Client: The target is a bacterial winged helix-turn-helix domain-containing protein.

Target sequence: MAVPTYDLFIEPVLRYLAAHPEGVSAKDAHEAAADVLCVSDEDRQELLPSGAQLIYKNRAGWAHDRLKRAGLSSSPRRGTWKILRRDLIL

Starting minibinder: SNKSKPTIAADAVSYRRQIAEIEAVRSVIFEKVQPLVPRWHRAEASPKQPKLAKKLMAQIDALDDAGYKLTVRREKLEKDLEDAEEALAQ

In silico complex, binder last:
Amino acid sequence: MAVPTYDLFIEPVLRYLAAHPEGVSAKDAHEAAADVLCVSDEDRQELLPSGAQLIYKNRAGWAHDRLKRAGLSSSPRRGTWKILRRDLIL
Amino acid sequence: SNKSKPTIAADAVSYRRQIAEIEAVRSVIFEKVQPLVPRWHRAEASPKQPKLAKKLMAQIDALDDAGYKLTVRREKLEKDLEDAEEALAQ
Repeated sequence: MAVPTYDLFIEPVLRYLAAHPEGVSAKDAHEAAADVLCVSDEDRQELLPSGAQLIYKNRAGWAHDRLKRAGLSSSPRRGTWKILRRDLIL
Repeated sequence: SNKSKPTIAADAVSYRRQIAEIEAVRSVIFEKVQPLVPRWHRAEASPKQPKLAKKLMAQIDALDDAGYKLTVRREKLEKDLEDAEEALAQ
């Protein structure tokens, strides 16, 4: 019952951004992706070794970083994620 | 707030360079995480390799931790750069 690795977060994050083309909060995107992946409430409490961040939020963040580097999304301001290419939605 | 415009401009140059350096290191961290993920999937699927699966996830978590610390530092620098550019525009 572990948090999925970053690769499994990519599609749920992308689909959520595409469904909300005006942009979303990163927090909402974390929750939406975790919901799709059936991440339990217990697993959403697991922390990185330093305690600085929750593992599921960090893995969703890596997934969004991959989407940005692929030119599919952006961070137009801190804490906001937005789709760039809706015509590429899977 | 007592800085001259030439000093603010020099700070902005330094911020841009530090952001680029952080992004380069974050890319290296992701390049290390990326191949560990499929190895973890294979080890997790094998009932005979529980120690390898645990070791790989510990490595992923440690790299994720390092990457998150750099993300925090980059975001601080991005705010400092924004403030500097706003001050130069006045």

Consultant: Every verdict on binding here is computed from a predicted structure, so neither the structures nor the outcomes are measurements.

Client: With the starting binder as the reference, does changing His41 to Arg and Glu75 to Gln improve binding?

Consultant: No, predicted binding is far worse. His41, on the binder's first helix, hydrogen-bonds to target Thr5 and Asp7. Arginine keeps the Thr5 bond, forms a salt bridge with Asp7 and reaches Leu8, while Gln75 on the second helix settles against target Arg78. These contacts look reasonable and do not explain the drop.

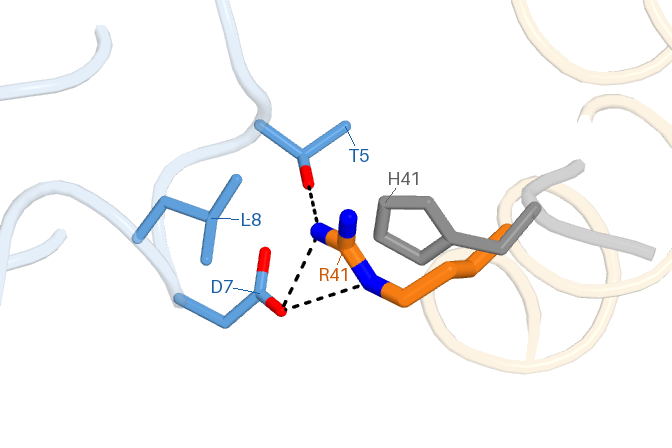
Binder His41 to Arg beside target Thr5, Asp7 and Leu8, with the old side chain gray, the new one orange and target residues blue. In every panel, a dashed line is a polar contact in that particular model; the discussion ignores those that don't recur across predictions.

Client: Imagine the reference with only Asp64 to Asn and Glu78 to Trp. How does its affinity compare?

Consultant: Predicted affinity is far lower. On the second helix, Asp64 lies against target Asn58 and hydrogen-bonds to Trp62, while Glu78 only grazes target Arg78. The new design has no reliable placement on the target. Losing the charge at 64 may matter, but the substitutions cannot be separated.

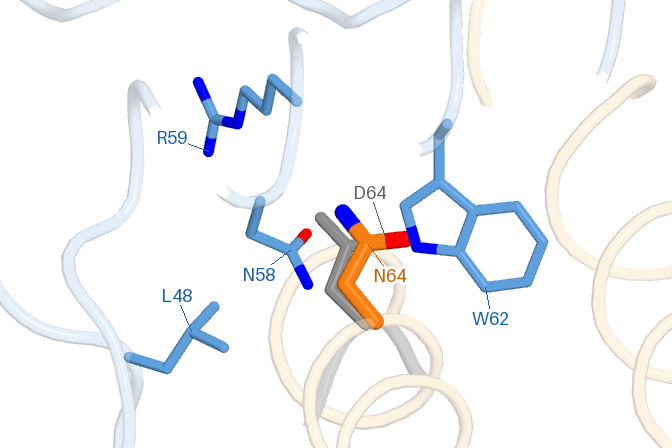
Binder Asp64 to Asn, with target Leu48, Asn58, Arg59 and Trp62.

Client: True or false: with Arg26 to Asn and Lys79 to Ser, the binder falls short of the reference.

Consultant: True, it is predicted to bind less well. Binder Arg26 forms a salt bridge with target Asp65, which the short, neutral asparagine cannot replace. Serine also gives up most of Lys79's contact with target Arg78. Either loss could contribute.

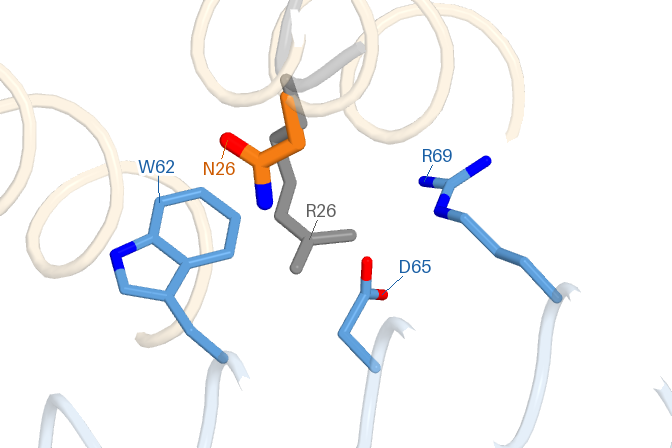
Binder Arg26 to Asn, with target Trp62, Asp65 and Arg69.

Client: Does it bind better with Asp61 to Leu and Asp64 to Leu?

Consultant: No, far worse in the prediction. Binder Asp61 touches target Pro49 and pairs with Arg59. Leucines can supply neither that salt bridge nor the hydrogen bond from 64 to target Trp62, and no dependable binding position emerges. This patch probably needs at least one of the acids.

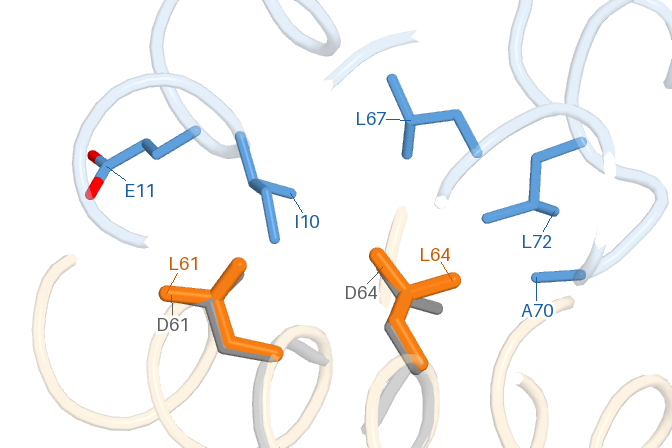
Binder Asp61 to Leu and Asp64 to Leu, with the old binder laid onto the new pose, near target Ile10, Glu11, Leu67, Ala70 and Leu72.

Client: Suppose the only differences are Glu23 to Trp and Asp64 to Met. What happens to affinity?

Consultant: It is expected to be lower than the reference's. Position 23 skims target Arg69 either way. Met64 trades the hydrogen bond to target Trp62 for packing against Tyr6 and Trp62. Some contacts appear elsewhere, but binder Ile29 loses target Trp62, and binder Val37 and His41 lose their packing and hydrogen bond to target Thr5.

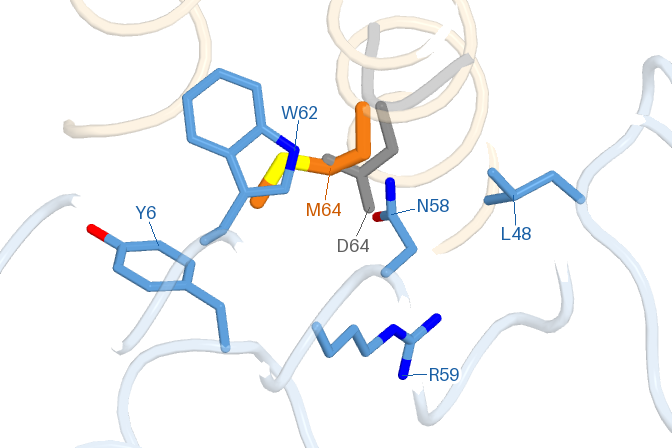
Binder Asp64 to Met, with target Tyr6, Asn58, Arg59 and Trp62.

Client: True or false: Glu23 to Tyr alone weakens binding.

Consultant: True, modelled binding is weaker. Both side chains only brush target Arg69. Elsewhere, binder Arg26 gains contact with target Trp62 and binder Asp64 pairs with target Arg59, so the contacts offer no clear reason.

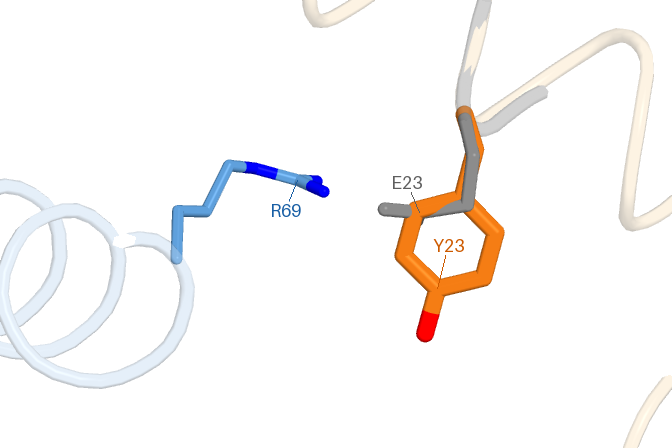
Binder Glu23 to Tyr, with target Arg69.

Client: Is binding better with His41 to Phe and Glu75 to Met?

Consultant: No, it is predicted to be far worse, and the binder's placement becomes uncertain. Phenylalanine keeps a ring but lacks the nitrogens that let histidine hydrogen-bond to target Thr5 and Asp7. Glu75 hardly meets the target, which points toward His41, although position 75 changes in both designs that replace it.

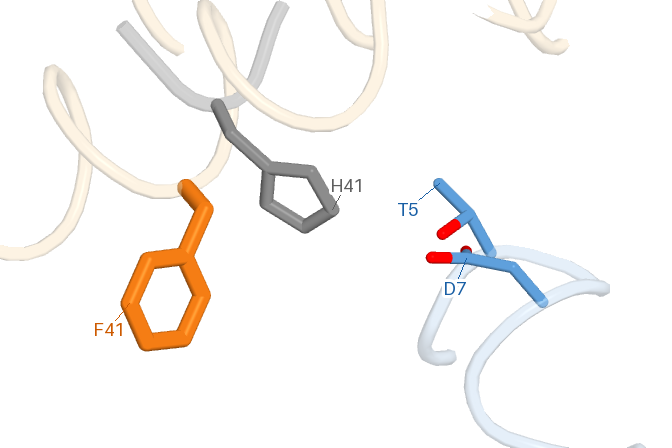
Binder His41 to Phe, with target Thr5 and Asp7.

Client: Picture the reference with Arg26 to Lys and Gln34 to Glu. Where does its affinity stand?

Consultant: Lower, by prediction. Lys26 keeps the salt bridge to target Asp65 and rests against Trp62. Position 34, on the first helix, goes from a glancing contact with target Tyr6 to a salt bridge with Arg66. The charges are well matched, leaving the decline unexplained.

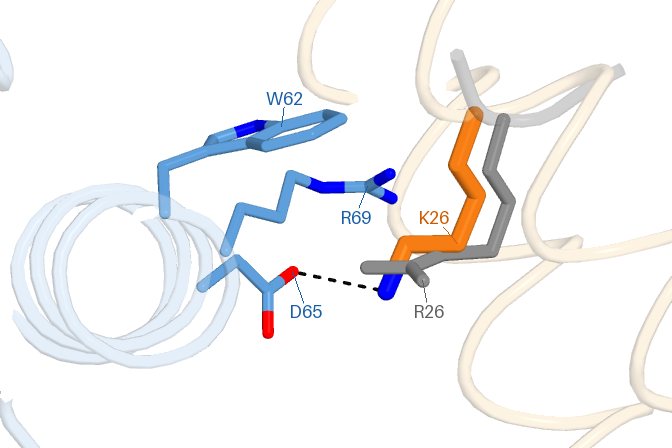
Binder Arg26 to Lys, with target Trp62, Asp65 and Arg69.

Client: True or false: with Ala62 to Gln and Tyr68 to Arg, the binder no longer matches the reference.

Consultant: True, it is expected to bind far less well. Binder Ala62 has no consistent target contact, while Tyr68 lies against target loop residues Ala52 and Gln53. The new design has no trustworthy bound arrangement. Arginine may be unwelcome near that loop, but Gln62 could also be responsible.

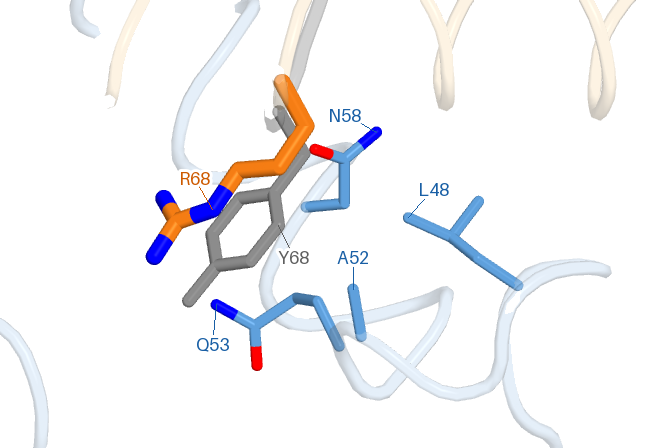
Binder Tyr68 to Arg, with target Leu48, Ala52, Gln53 and Asn58.

Client: Does Val33 to Ile improve binding?

Consultant: Yes, predicted binding is better, and this design becomes the reference. Val33, on the first helix, contacts target Tyr6, whereas isoleucine reaches both Tyr6 and Trp62. Its extra carbon plausibly fills space beside the two rings. Binder Asp64 also gains a salt bridge to target Arg59, and binder Tyr68 and Glu78 settle against target Leu48 and Arg78, respectively.

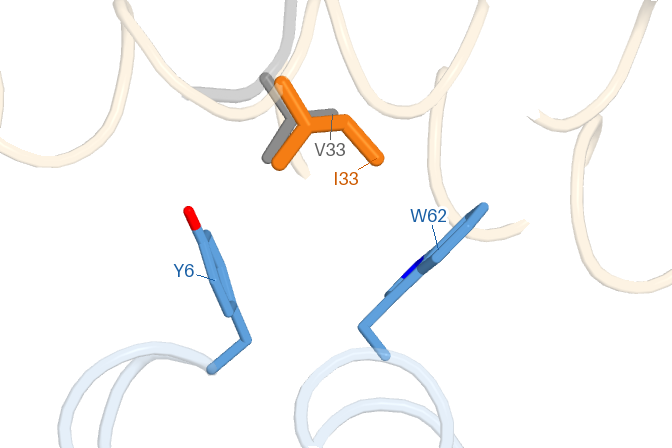
Binder Val33 to Ile, with target Tyr6 and Trp62.

Client: Imagine adding only Val37 to Asn to this reference. How does affinity compare?

Consultant: Computed affinity is far lower. Val37 sits against target Thr5, Tyr6 and Asp7. Asparagine gains a hydrogen bond to Asp7 but loses Tyr6, as does binder Gln34. A polar bond seems a poor exchange for nonpolar packing against that ring.

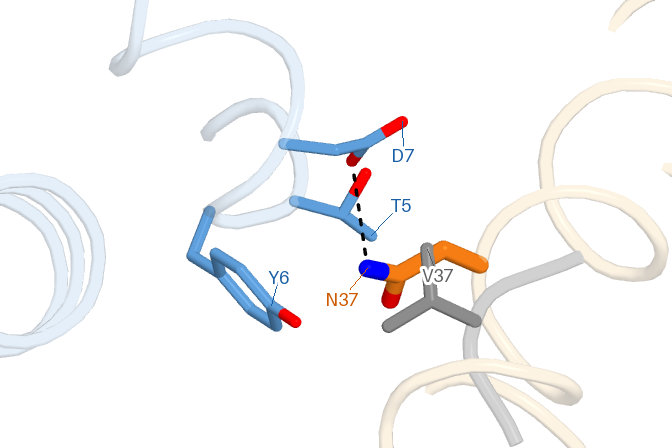
Binder Val37 to Asn, with target Thr5, Tyr6 and Asp7.

Client: True or false: Asp61 to Tyr with Glu78 to Met weakens binding.

Consultant: False, it is predicted to bind about as well, and the reference stays. Tyr61 gives up the salt bridge to target Arg59, keeps Pro49 and adds Ile55. Met78 touches target Arg78 as glutamate does. New packing may offset the lost pairing, so an acid at 61 appears dispensable.

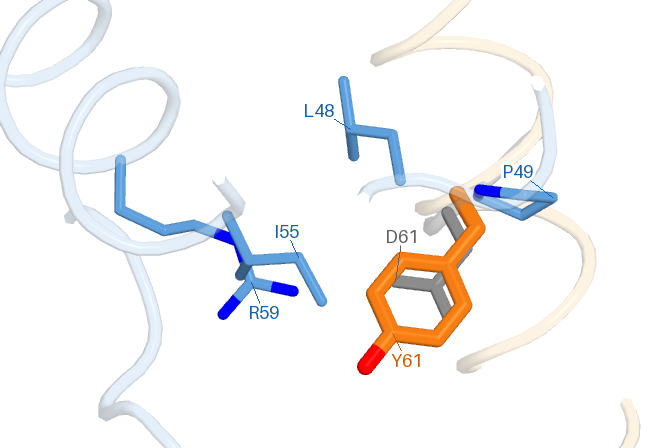
Binder Asp61 to Tyr, with target Pro49, Ile55 and Arg59.

Client: Does the binder do better with Ile33 to Trp and Glu78 to Tyr?

Consultant: No, modelled binding is far worse. In the reference, Ile33 fits against target Tyr6 and Trp62 and Glu78 against target Arg78, but this design cannot be placed with confidence. Tryptophan may be too bulky for a space that suits isoleucine, though Tyr78 could contribute.

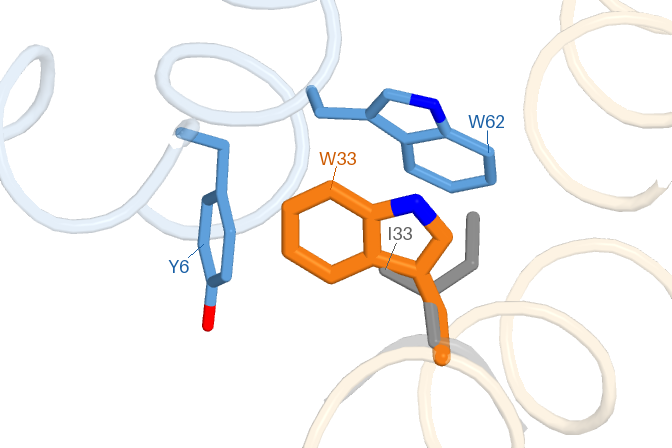
Binder Ile33 to Trp, with target Tyr6 and Trp62.

Client: Suppose the binder differs only by Asp65 to Leu and Lys79 to Gln. What is its affinity like?

Consultant: Far lower than the reference's, in the prediction. Binder Asp65 nestles against target loop residues Leu48, Pro49 and Ser50, hydrogen-bonding to both the backbone and side chain of Ser50. Leucine retains only Pro49. Gln79 gains a hydrogen bond to target Arg78, so the lost hold on the loop is the likelier cause.

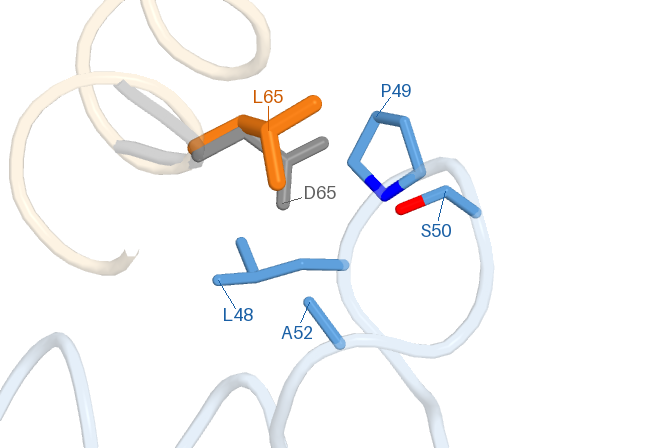
Binder Asp65 to Leu, with target Leu48, Pro49, Ser50 and Ala52.

Client: True or false: with Asp65 to His and Glu78 to Tyr, the binder falls behind the reference.

Consultant: True, predicted binding is far weaker. His65 keeps a hydrogen bond to target Ser50 but loses the backbone bond and the contacts with Leu48 and Pro49. Tyr78 still meets target Arg78. Both replacements at 65 suggest that a compact carboxylate suits this loop, although neither comes alone.

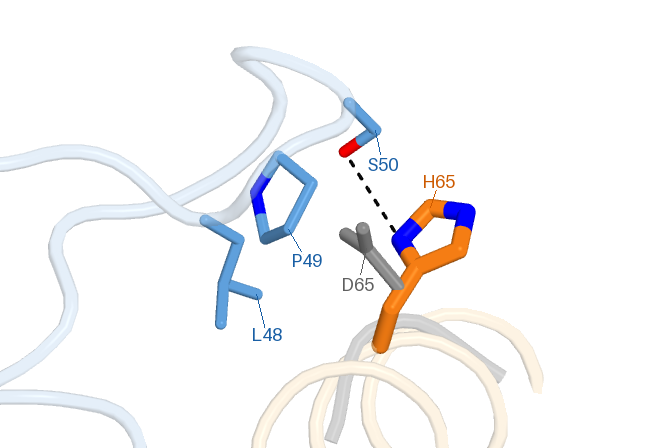
Binder Asp65 to His, with target Leu48, Pro49 and Ser50.

Client: Is binding better with Gln34 to Glu and Tyr68 to Gly?

Consultant: Yes, it is predicted to be better, and both substitutions join Ile33 in the reference. Glu34 exchanges contact with target Tyr6 for salt bridges to Arg66 and Arg69. Gly68 gives up most of tyrosine's packing against target Leu48, Ala52 and Gln53, while binder Asp64 gains a backbone hydrogen bond with target Asn58. Charge pairing and reduced bulk may both help. Glu34 also appears in the poorer design with Lys26, so it cannot take the credit alone.

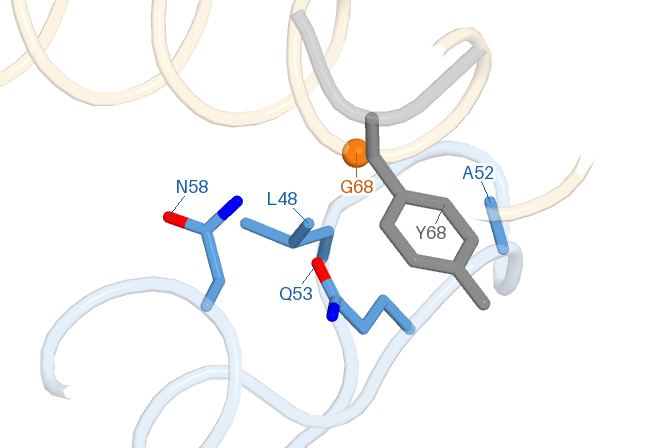
Binder Tyr68 to Gly, with target Leu48, Ala52, Gln53 and Asn58.

Client: Imagine this reference with just Asp64 to Thr. How does affinity compare?

Consultant: Expected affinity is far lower. Threonine keeps the backbone hydrogen bond with target Asn58 and touches Trp62, but loses the salt bridge to Arg59 and the hydrogen bond to Trp62. This lone substitution shows that Asp64 matters in the predictions, probably because one carboxylate serves both partners.

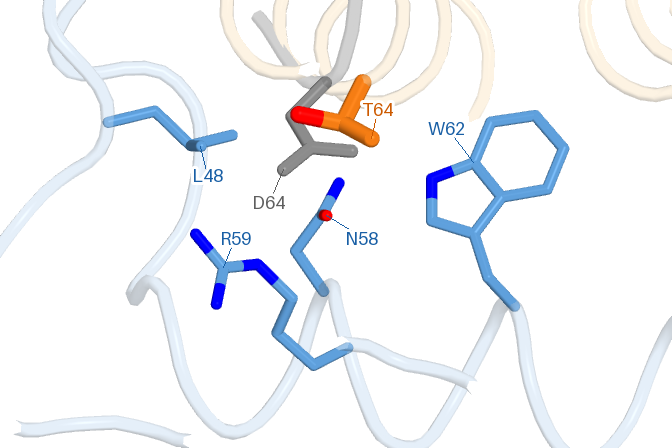
Binder Asp64 to Thr, with target Asn58, Arg59 and Trp62.

Client: True or false: Val37 to Met with Lys69 to Leu weakens binding.

Consultant: True, computed binding is far weaker. Met37 meets target Thr5, Tyr6 and Asp7 just as valine does, and Leu69 keeps target Ser50 while adding Ala52. However, binder His41 loses its hydrogen bond to target Thr5. The longer methionine may disturb its neighbor, though Leu69 cannot be excluded.

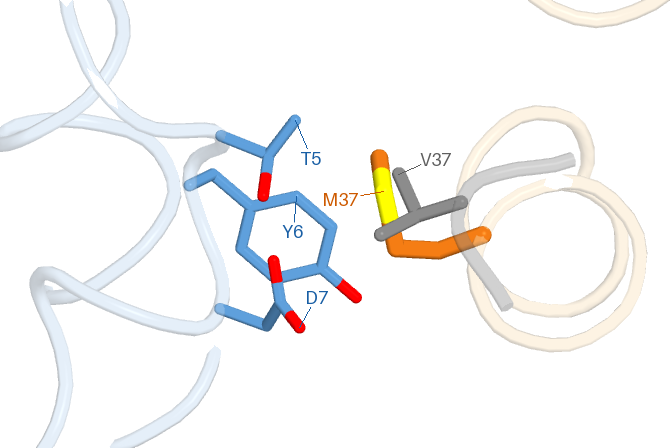
Binder Val37 to Met, with target Thr5, Tyr6 and Asp7.

Client: Which design is best overall?

Consultant: The one carrying Val33 to Ile, Gln34 to Glu and Tyr68 to Gly. It is predicted to bind far better than the start, with a confidently modelled interface.

Its sequence is: SNKSKPTIAADAVSYRRQIAEIEAVRSVIFEKIEPLVPRWHRAEASPKQPKLAKKLMAQIDALDDAGGKLTVRREKLEKDLEDAEEALAQ

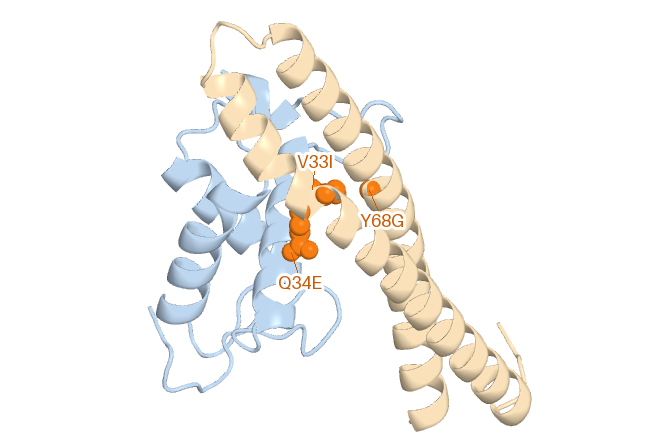
The whole final complex, with the target pale blue, the binder pale orange and the side chains that differ from the start as orange spheres.

Client: What does this target want from a binder?

Consultant: The predictions favor a nonpolar face on the first helix, where Ile29, Phe30, Ile33, Val37 and Trp40 cover target Thr5, Tyr6 and Trp62. Size appears to matter, with isoleucine preferred at 33 and valine at 37. Polar partners surround that face: binder His41 hydrogen-bonds to target Thr5 and Asp7, binder Arg26 pairs with target Asp65, and binder Glu34, favored together with glycine at 68, pairs with target Arg66 and Arg69.

On the second helix, they favor two short acids: Asp64 for target Asn58, Arg59 and Trp62, and binder Asp65 for the target loop around Ser50. Binder positions 61 and 78 are more forgiving, accepting tyrosine and methionine together.

The clearest things to avoid in the binder, judging from single substitutions, are threonine at 64, asparagine at 37 and, less severely, tyrosine at 23. With less certainty, because the substitutions come in pairs, the predictions also disfavor replacing its Arg26, His41 or Asp65, and placing tryptophan at 33, methionine at 37 or arginine at 68.